The starting design was a 73-residue minibinder with three helices, modelled against a VOC domain-containing protein. Its third helix lay across the target's strands, with the first and second reaching charged patches nearby.

Target sequence: MHHSRLSTLVIDCQVDDLATATAFWSKALGKPVASPDQDGDGRYAELRTAADEPIILLQKVEHASRVHLDIETDDLDAEVARLERLGARRIAFVRERWWVMEAPGGHRFCVVKPQRETFGPHLNRWD

Starting binder: PTEGDRRAFEEFREEIKEKMRELKAMPDPSNEQYDAVLERIAEKIRENPAMGEEYQLLLRLFIMFERMQNGGY

Structure prediction before any mutation:
């Protein structure tokens, strides 16, 4: 038995400067830019969302702009195996800490440990 | 949260930013070095619920810092 949920929507931005994209999505979604990332290299931003909403992140990327998902779980091995049975494939196990996977439609996504200290609410349970 | 809670958070945030600069200067930080910082932030989240949201944001900042150093996912 293990648990999972949609953790994060990641807005991957092929841009020279993340600030414009961050301001746009903050205003478009009505979500303020989260503080305190004031010493970042301009490569990452988070929007403040409610506890029952996914986290929304922006990151600066070198590939074409896209959105990808993070699935958080309390058991990486079990969740990756489940997703493989659904048709996903393993791409990389990064530093033995998180998985990059590809869904049958060709979308890359990540399987990660819990991104918040509290793991909940709205967990899927898998037996 | 009190003004003392906010001041303590600001001082800790500066400490974490310094750790991030140190790790960024290293060619290949170990998982233990990343985990040590993650655990320090997690302890703050558990010990100080009044500033819990701010410490949670700092935790996510550090997680994304680690991912960016290791392939950008």
């Amino acid at each position: 038995m293990h648990h999972s949920r949609l953790s994060t929507l990641v807005i991957d931005c092929q841009v020279d400067d993340l600030a414009t994209a961050t301001a746009f999505w903050s205003k478009a979604l009505g979500k303020p830019v989260a503080s305190p990332d004031q010493d970042g290299d301009g490569r990452y931003a988070e929007l403040r969302t409610a506890a029952d909403e996914p986290i929304i992140l922006l990151q600066k990327v070198e590939h074409a702009s896209r959105v990808h998902l993070d699935i958080e779980t309390d058991d990486l091995d079990a969740e990756v195996a489940r997703l493989e049975r659904l048709g996903a494939r393993r791409i990389a196990f990064v530093r033995e800490r998180w998985w990059v996977m590809e869904a049958p439609g060709g979308h890359r996504f990540c399987v990660v440990k819990p991104q918040r200290e509290t793991f909940g609410p709205h967990l899927n349970r898998w037996d | 949260p009190t003004e003392g809670d906010r001041r303590a958070f600001e001082e800790f945030r500066e400490e974490i930013k310094e750790k991030m600069r140190e790790l960024k200067a290293m060619p290949d930080p170990s998982n233990e070095q990343y985990d040590a910082v993650l655990e320090r932030i997690a302890e703050k989240i558990r010990e100080n619920p009044a500033m819990g949201e701010e410490y949670q944001l700092l935790l996510r900042l550090f997680i994304m810092f680690e991912r960016m150093q290791n392939g950008g996912y």

Helix 1 faced the target's acidic loop at Asp39 and Asp41. Helix 2 and the loop before it met target Arg95 and Arg97, while helix 3 covered target Tyr44, Glu46, Ile55 and Trp98. All structures were computer models, and all effects on binding were predicted from them, not measured. Each variant was built on and compared with the best design so far, called the reference.

## Variant 1

Lys24→Arg replaced a helix 1 lysine that formed a salt bridge with target Asp41. Predicted binding was essentially unchanged, and the starting design remained the reference. Arginine made the same bridge, suggesting that either positive side chain served.

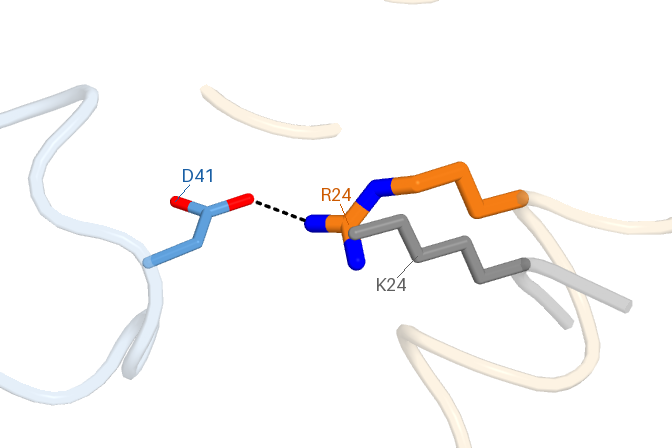
Lys24→Arg beside target Asp41, with the old side chain gray, the new one orange and the target's residues blue. The close-ups each come from a single predicted structure, whose polar contacts are dashed; the text follows the consensus of the predictions, so the two can differ.

## Variant 2

Gln56→Glu + Leu61→His altered helix 3, where the glutamine touched target Arg116 and Glu117 and the leucine rested on target Tyr44. The pair ranked higher and became the reference. Glu56 added hydrogen bonding to target Thr118, and His61 to target Tyr44. Either polar addition may have contributed.

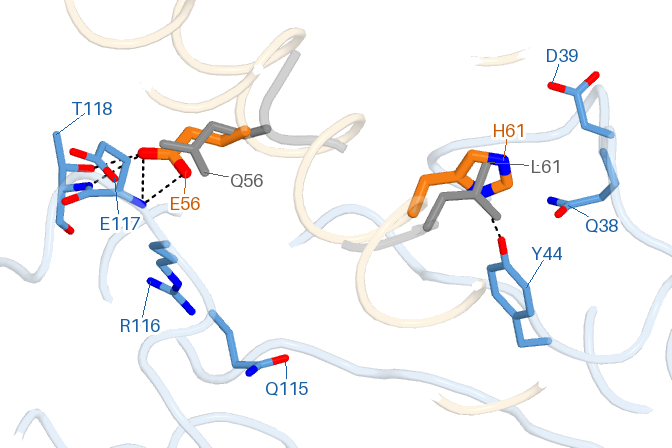
Gln56→Glu + Leu61→His with target Tyr44, Arg116, Glu117 and Thr118.

## Variant 3

Glu66→Met removed a helix 3 salt bridge to target Arg97. The modelled interaction got stronger, and the change was kept. Methionine lay against target Arg95, Arg97 and Trp98. Arginine stems and a tryptophan ring offer considerable nonpolar surface, and covering it was probably worth more than the charge pair.

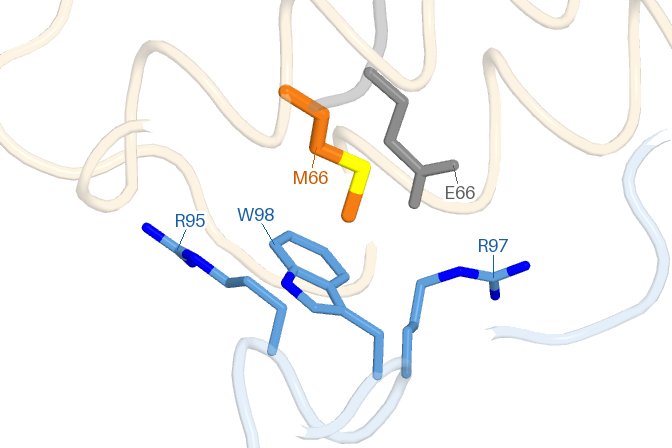
Glu66→Met among target Arg95, Arg97 and Trp98.

## Variant 4

Lys24→Arg + Tyr73→Leu revisited the partner of target Asp41 and replaced the terminal tyrosine, which touched target Arg66, His68, Trp98, Val100, Arg108 and Cys110. Predicted binding improved, so both changes were carried forward. Arg24 kept its bridge despite nearing target Arg43, while Leu73 touched only target His68 and Arg108. The earlier neutral result for Arg24 pointed toward leucine, though its reduced contacts did not explain the gain.

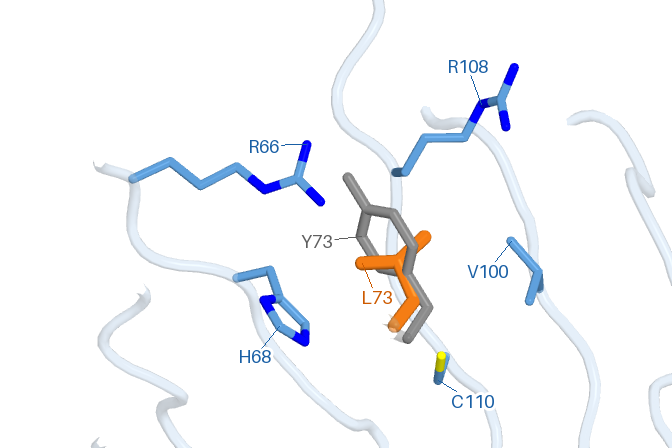
Tyr73→Leu with target Arg66, His68, Val100, Arg108 and Cys110.

## Variant 5

Leu57→Phe + Arg60→Lys changed helix 3. The leucine touched target Ala34, Ser35 and Glu46; the arginine bridged to target Glu46, leaned on Ile55 and hydrogen-bonded to the Gln115 backbone. This variant ranked far lower and was dropped. Phe57 kept similar neighbors, but Lys60 retained only the salt bridge. Lysine's shorter reach may have mattered, as may phenylalanine's bulk.

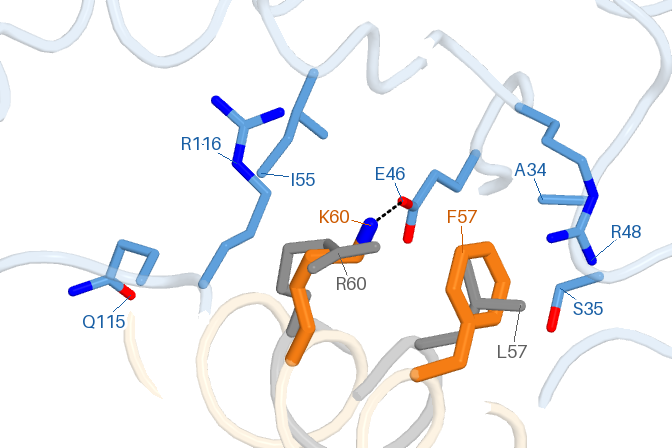
Leu57→Phe + Arg60→Lys near target Ala34, Glu46, Ile55 and Gln115.

## Variant 6

Lys17→Arg + Pro29→Met replaced a helix 1 lysine lying against target Asp39 and a loop proline whose backbone bonded to target Arg95. The pair was computed to be unfavorable and was not kept. Arg17 turned to bridge with target Asp37, and Met29 preserved the backbone bond. Losing proline's rigidity was one possible cost.

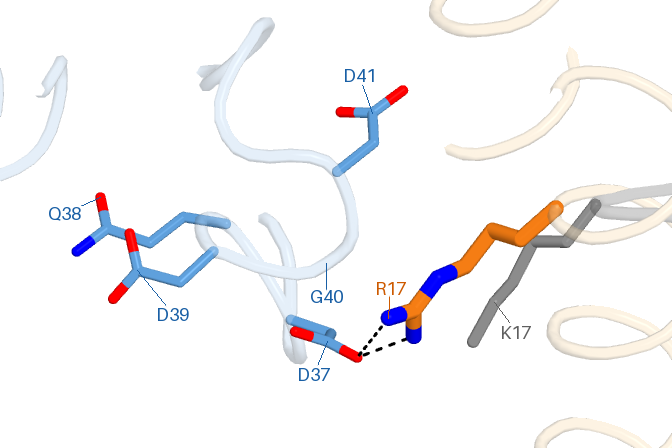
Lys17→Arg beside the target loop from Asp37 to Asp41.

## Variant 7

Met68→Tyr put a ring on helix 3 where methionine touched target Gln59. Predicted binding was reduced, and the reference stood. Tyrosine hydrogen-bonded to target Arg43 and reached Val61, while binder Glu56 lost its bond to the target Glu117 backbone. The richer local contacts did not account for the decline.

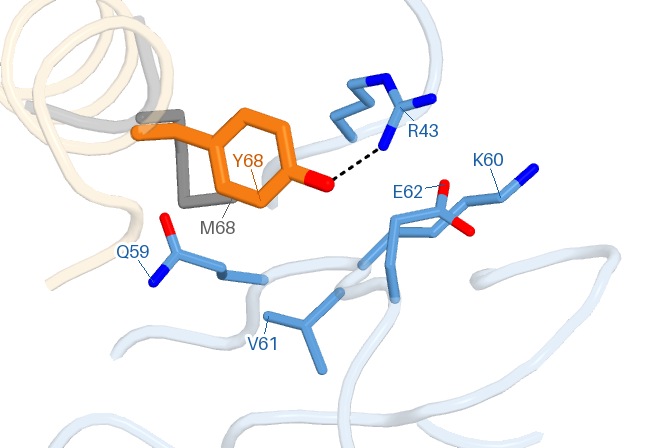
Met68→Tyr with target Arg43, Gln59 and Val61.

## Variant 8

Asn31→Trp enlarged a helix 2 residue that hydrogen-bonded to target Arg95. The modelled interaction got much weaker, so asparagine stayed. Tryptophan lay on target Arg95 and Arg97, but the binder shifted, and its Pro29 and Tyr34 lost their hold on that Arg95. The ring was probably too large for the original arrangement.

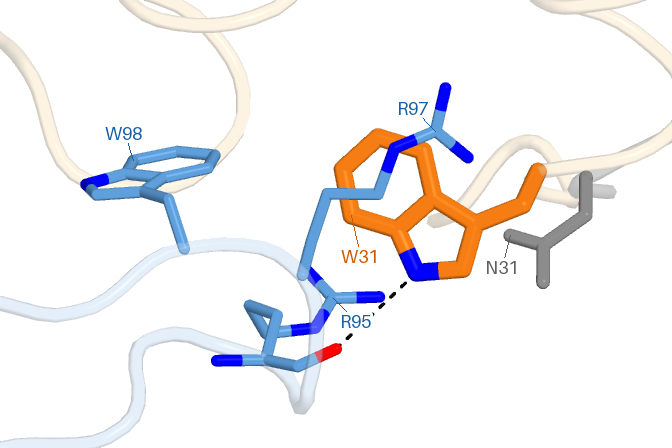
Asn31→Trp near target Arg95, Arg97 and Trp98, with the old binder laid onto the new pose.

## Variant 9

Arg13→Glu + Lys17→Asn changed helix 1, where the arginine had no steady partner and the lysine touched target Asp39. The pair was predicted to be very harmful and was discarded. The new residues only grazed target Gln38 and Asp39. A more negative helix plausibly suited this acidic loop poorly.

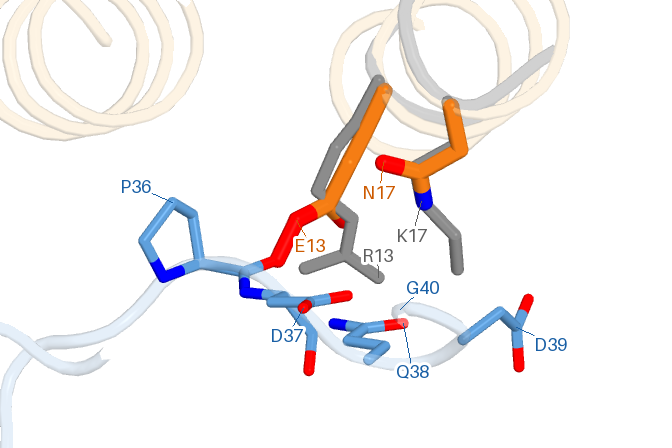
Arg13→Glu + Lys17→Asn facing target Asp37, Gln38 and Asp39.

## Variant 10

Tyr34→Phe + Leu38→Lys altered helix 2 residues resting on target Arg95 and Arg97, respectively. Predicted binding fell sharply, and neither change was kept. Phe34 scarcely reached its partner, and Lys38 set a positive charge beside target Arg97. Repulsion and lost packing may both have contributed.

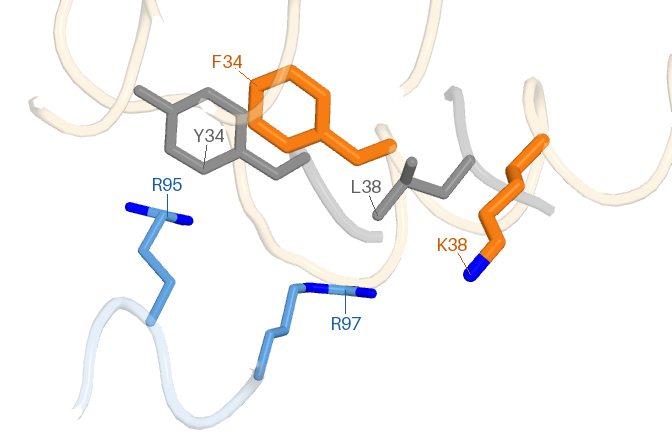
Tyr34→Phe + Leu38→Lys beside target Arg95 and Arg97.

## Variant 11

Ser30→Asp + Leu38→Gln replaced a loop serine that brushed target Arg95 and the leucine against target Arg97. The variant ranked far below the reference and was set aside. Asp30 remained peripheral, while the glutamine hydrogen-bonded to target Arg97. That bond may have been a poor substitute for nonpolar packing, although neither change was tested alone.

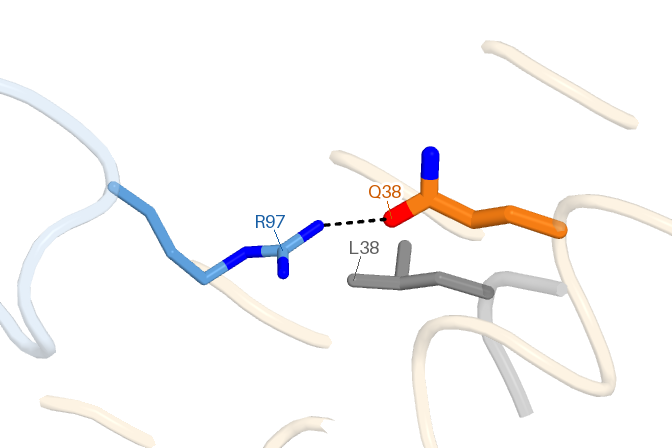
Leu38→Gln next to target Arg97.

## Variant 12

Glu56→Asp shortened a side chain that lay against target Glu117 and bonded to its backbone. The change was predicted to be harmful and was not adopted. Aspartate lost those contacts but stayed near the target glutamate, probably leaving repulsion without compensation.

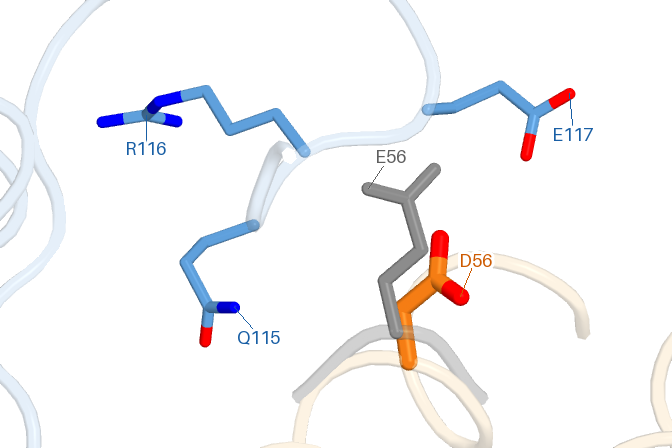
Glu56→Asp with target Gln115, Arg116 and Glu117.

## Variant 13

Asn31→Glu + Arg60→Leu replaced the asparagine bonded to target Arg95 and the arginine spanning target Glu46, Ile55 and Gln115. The combination was computed to be strongly unfavorable and was rejected. The binder could not be placed reliably, so no new contacts could explain the result.

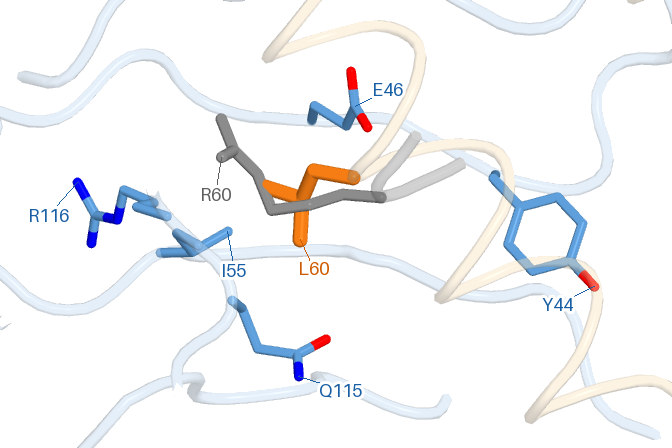
Arg60→Leu with target Glu46, Ile55 and Gln115.

## Variant 14

Met64→Gln put an amide where a helix 3 methionine covered target Val10, Tyr44 and Leu57. It was predicted to be harmless but no better, leaving the reference in place. Glutamine gave up target Val10 and hydrogen-bonded to target Gln59, apparently an even trade.

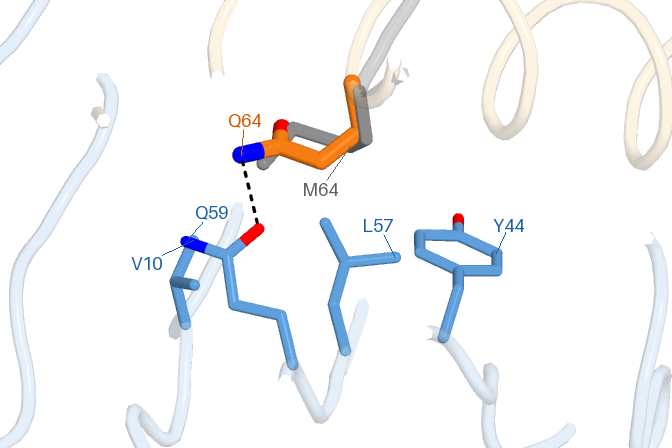
Met64→Gln among target Val10, Tyr44, Leu57 and Gln59.

## Variant 15

Lys17→Leu + Glu56→Gln + Met64→Gln + Met68→Tyr changed residues touching target Asp39, Glu117, the Tyr44 patch and Gln59, respectively. The combination ranked higher and became the reference.

Leu17 rested on target Gly40, and binder Arg21 gained a salt bridge to target Asp41. The restored Gln56 made only glancing contact, Gln64 again bonded to target Gln59, and Tyr68 now bonded to the target Glu62 backbone. Alone, Gln64 had been neutral and Tyr68 unfavorable, so their effects may have depended on context, or the other changes may have outweighed them.

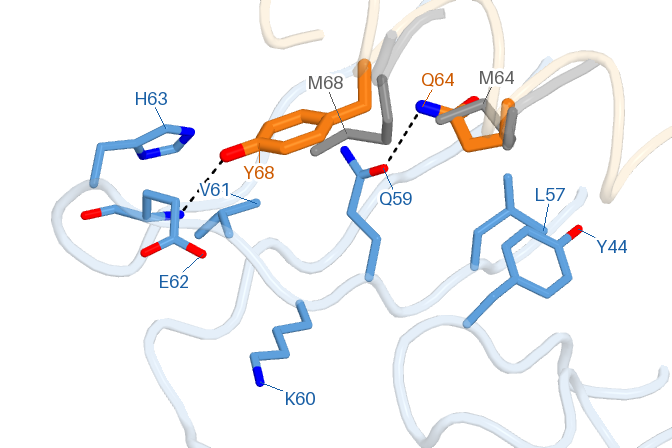
Met64→Gln + Met68→Tyr with target Tyr44, Gln59, Val61 and Glu62.

## Variant 16

Glu14→Ala + Arg60→Ile replaced a helix 1 glutamate without a steady partner and the arginine engaging target Glu46, Ile55 and Gln115. Predicted binding was greatly reduced, and the reference held. Ile60 touched only target Ile55, and the binder shifted. Loss of arginine's polar contacts seemed the likelier cause, though it was not isolated.

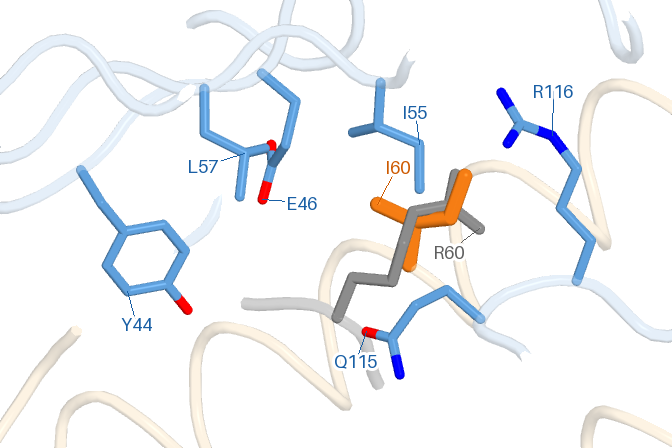
Arg60→Ile near target Glu46, Ile55 and Gln115.

## The resulting design

Variant 15 was the best overall, with a confidently modelled interface, and ranked far above the start. It carried Lys17→Leu + Lys24→Arg + Leu61→His + Met64→Gln + Glu66→Met + Met68→Tyr + Tyr73→Leu.

Final binder: PTEGDRRAFEEFREEILEKMRELRAMPDPSNEQYDAVLERIAEKIRENPAMGEEYQLLLRHFIQFMRYQNGGL

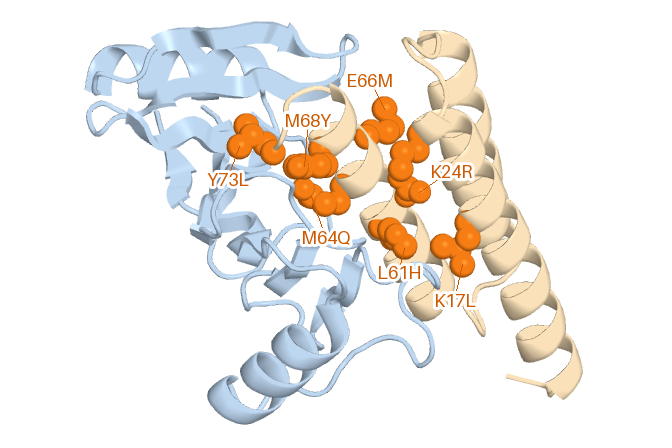
The final complex, with the target pale blue, the binder pale orange and side chains differing from the start as orange spheres.

The predictions favored an interface carried by helix 3, with binder Arg60 reaching target Glu46, Ile55 and Gln115. Every variant replacing it fared much worse, though always alongside another change. Binder His61, Gln64 and Tyr68, which combine packing with polar groups, and the nonpolar Leu73 were favored within combinations. Binder Arg67, Asp28 and Asp35 supplied salt bridges but were never varied.

Around target Arg95, Arg97 and Trp98, the predictions favored nonpolar packing from binder Met66, probably supported by Leu38 and Tyr34, with a compact Asn31. At the target's acidic loop they favored a basic helix 1, with lysine or arginine at binder position 24, while accepting leucine at 17. They argued against tryptophan at binder position 31 and aspartate at 56 and, from paired changes only, against a polar residue at 38 or a more negative face on helix 1.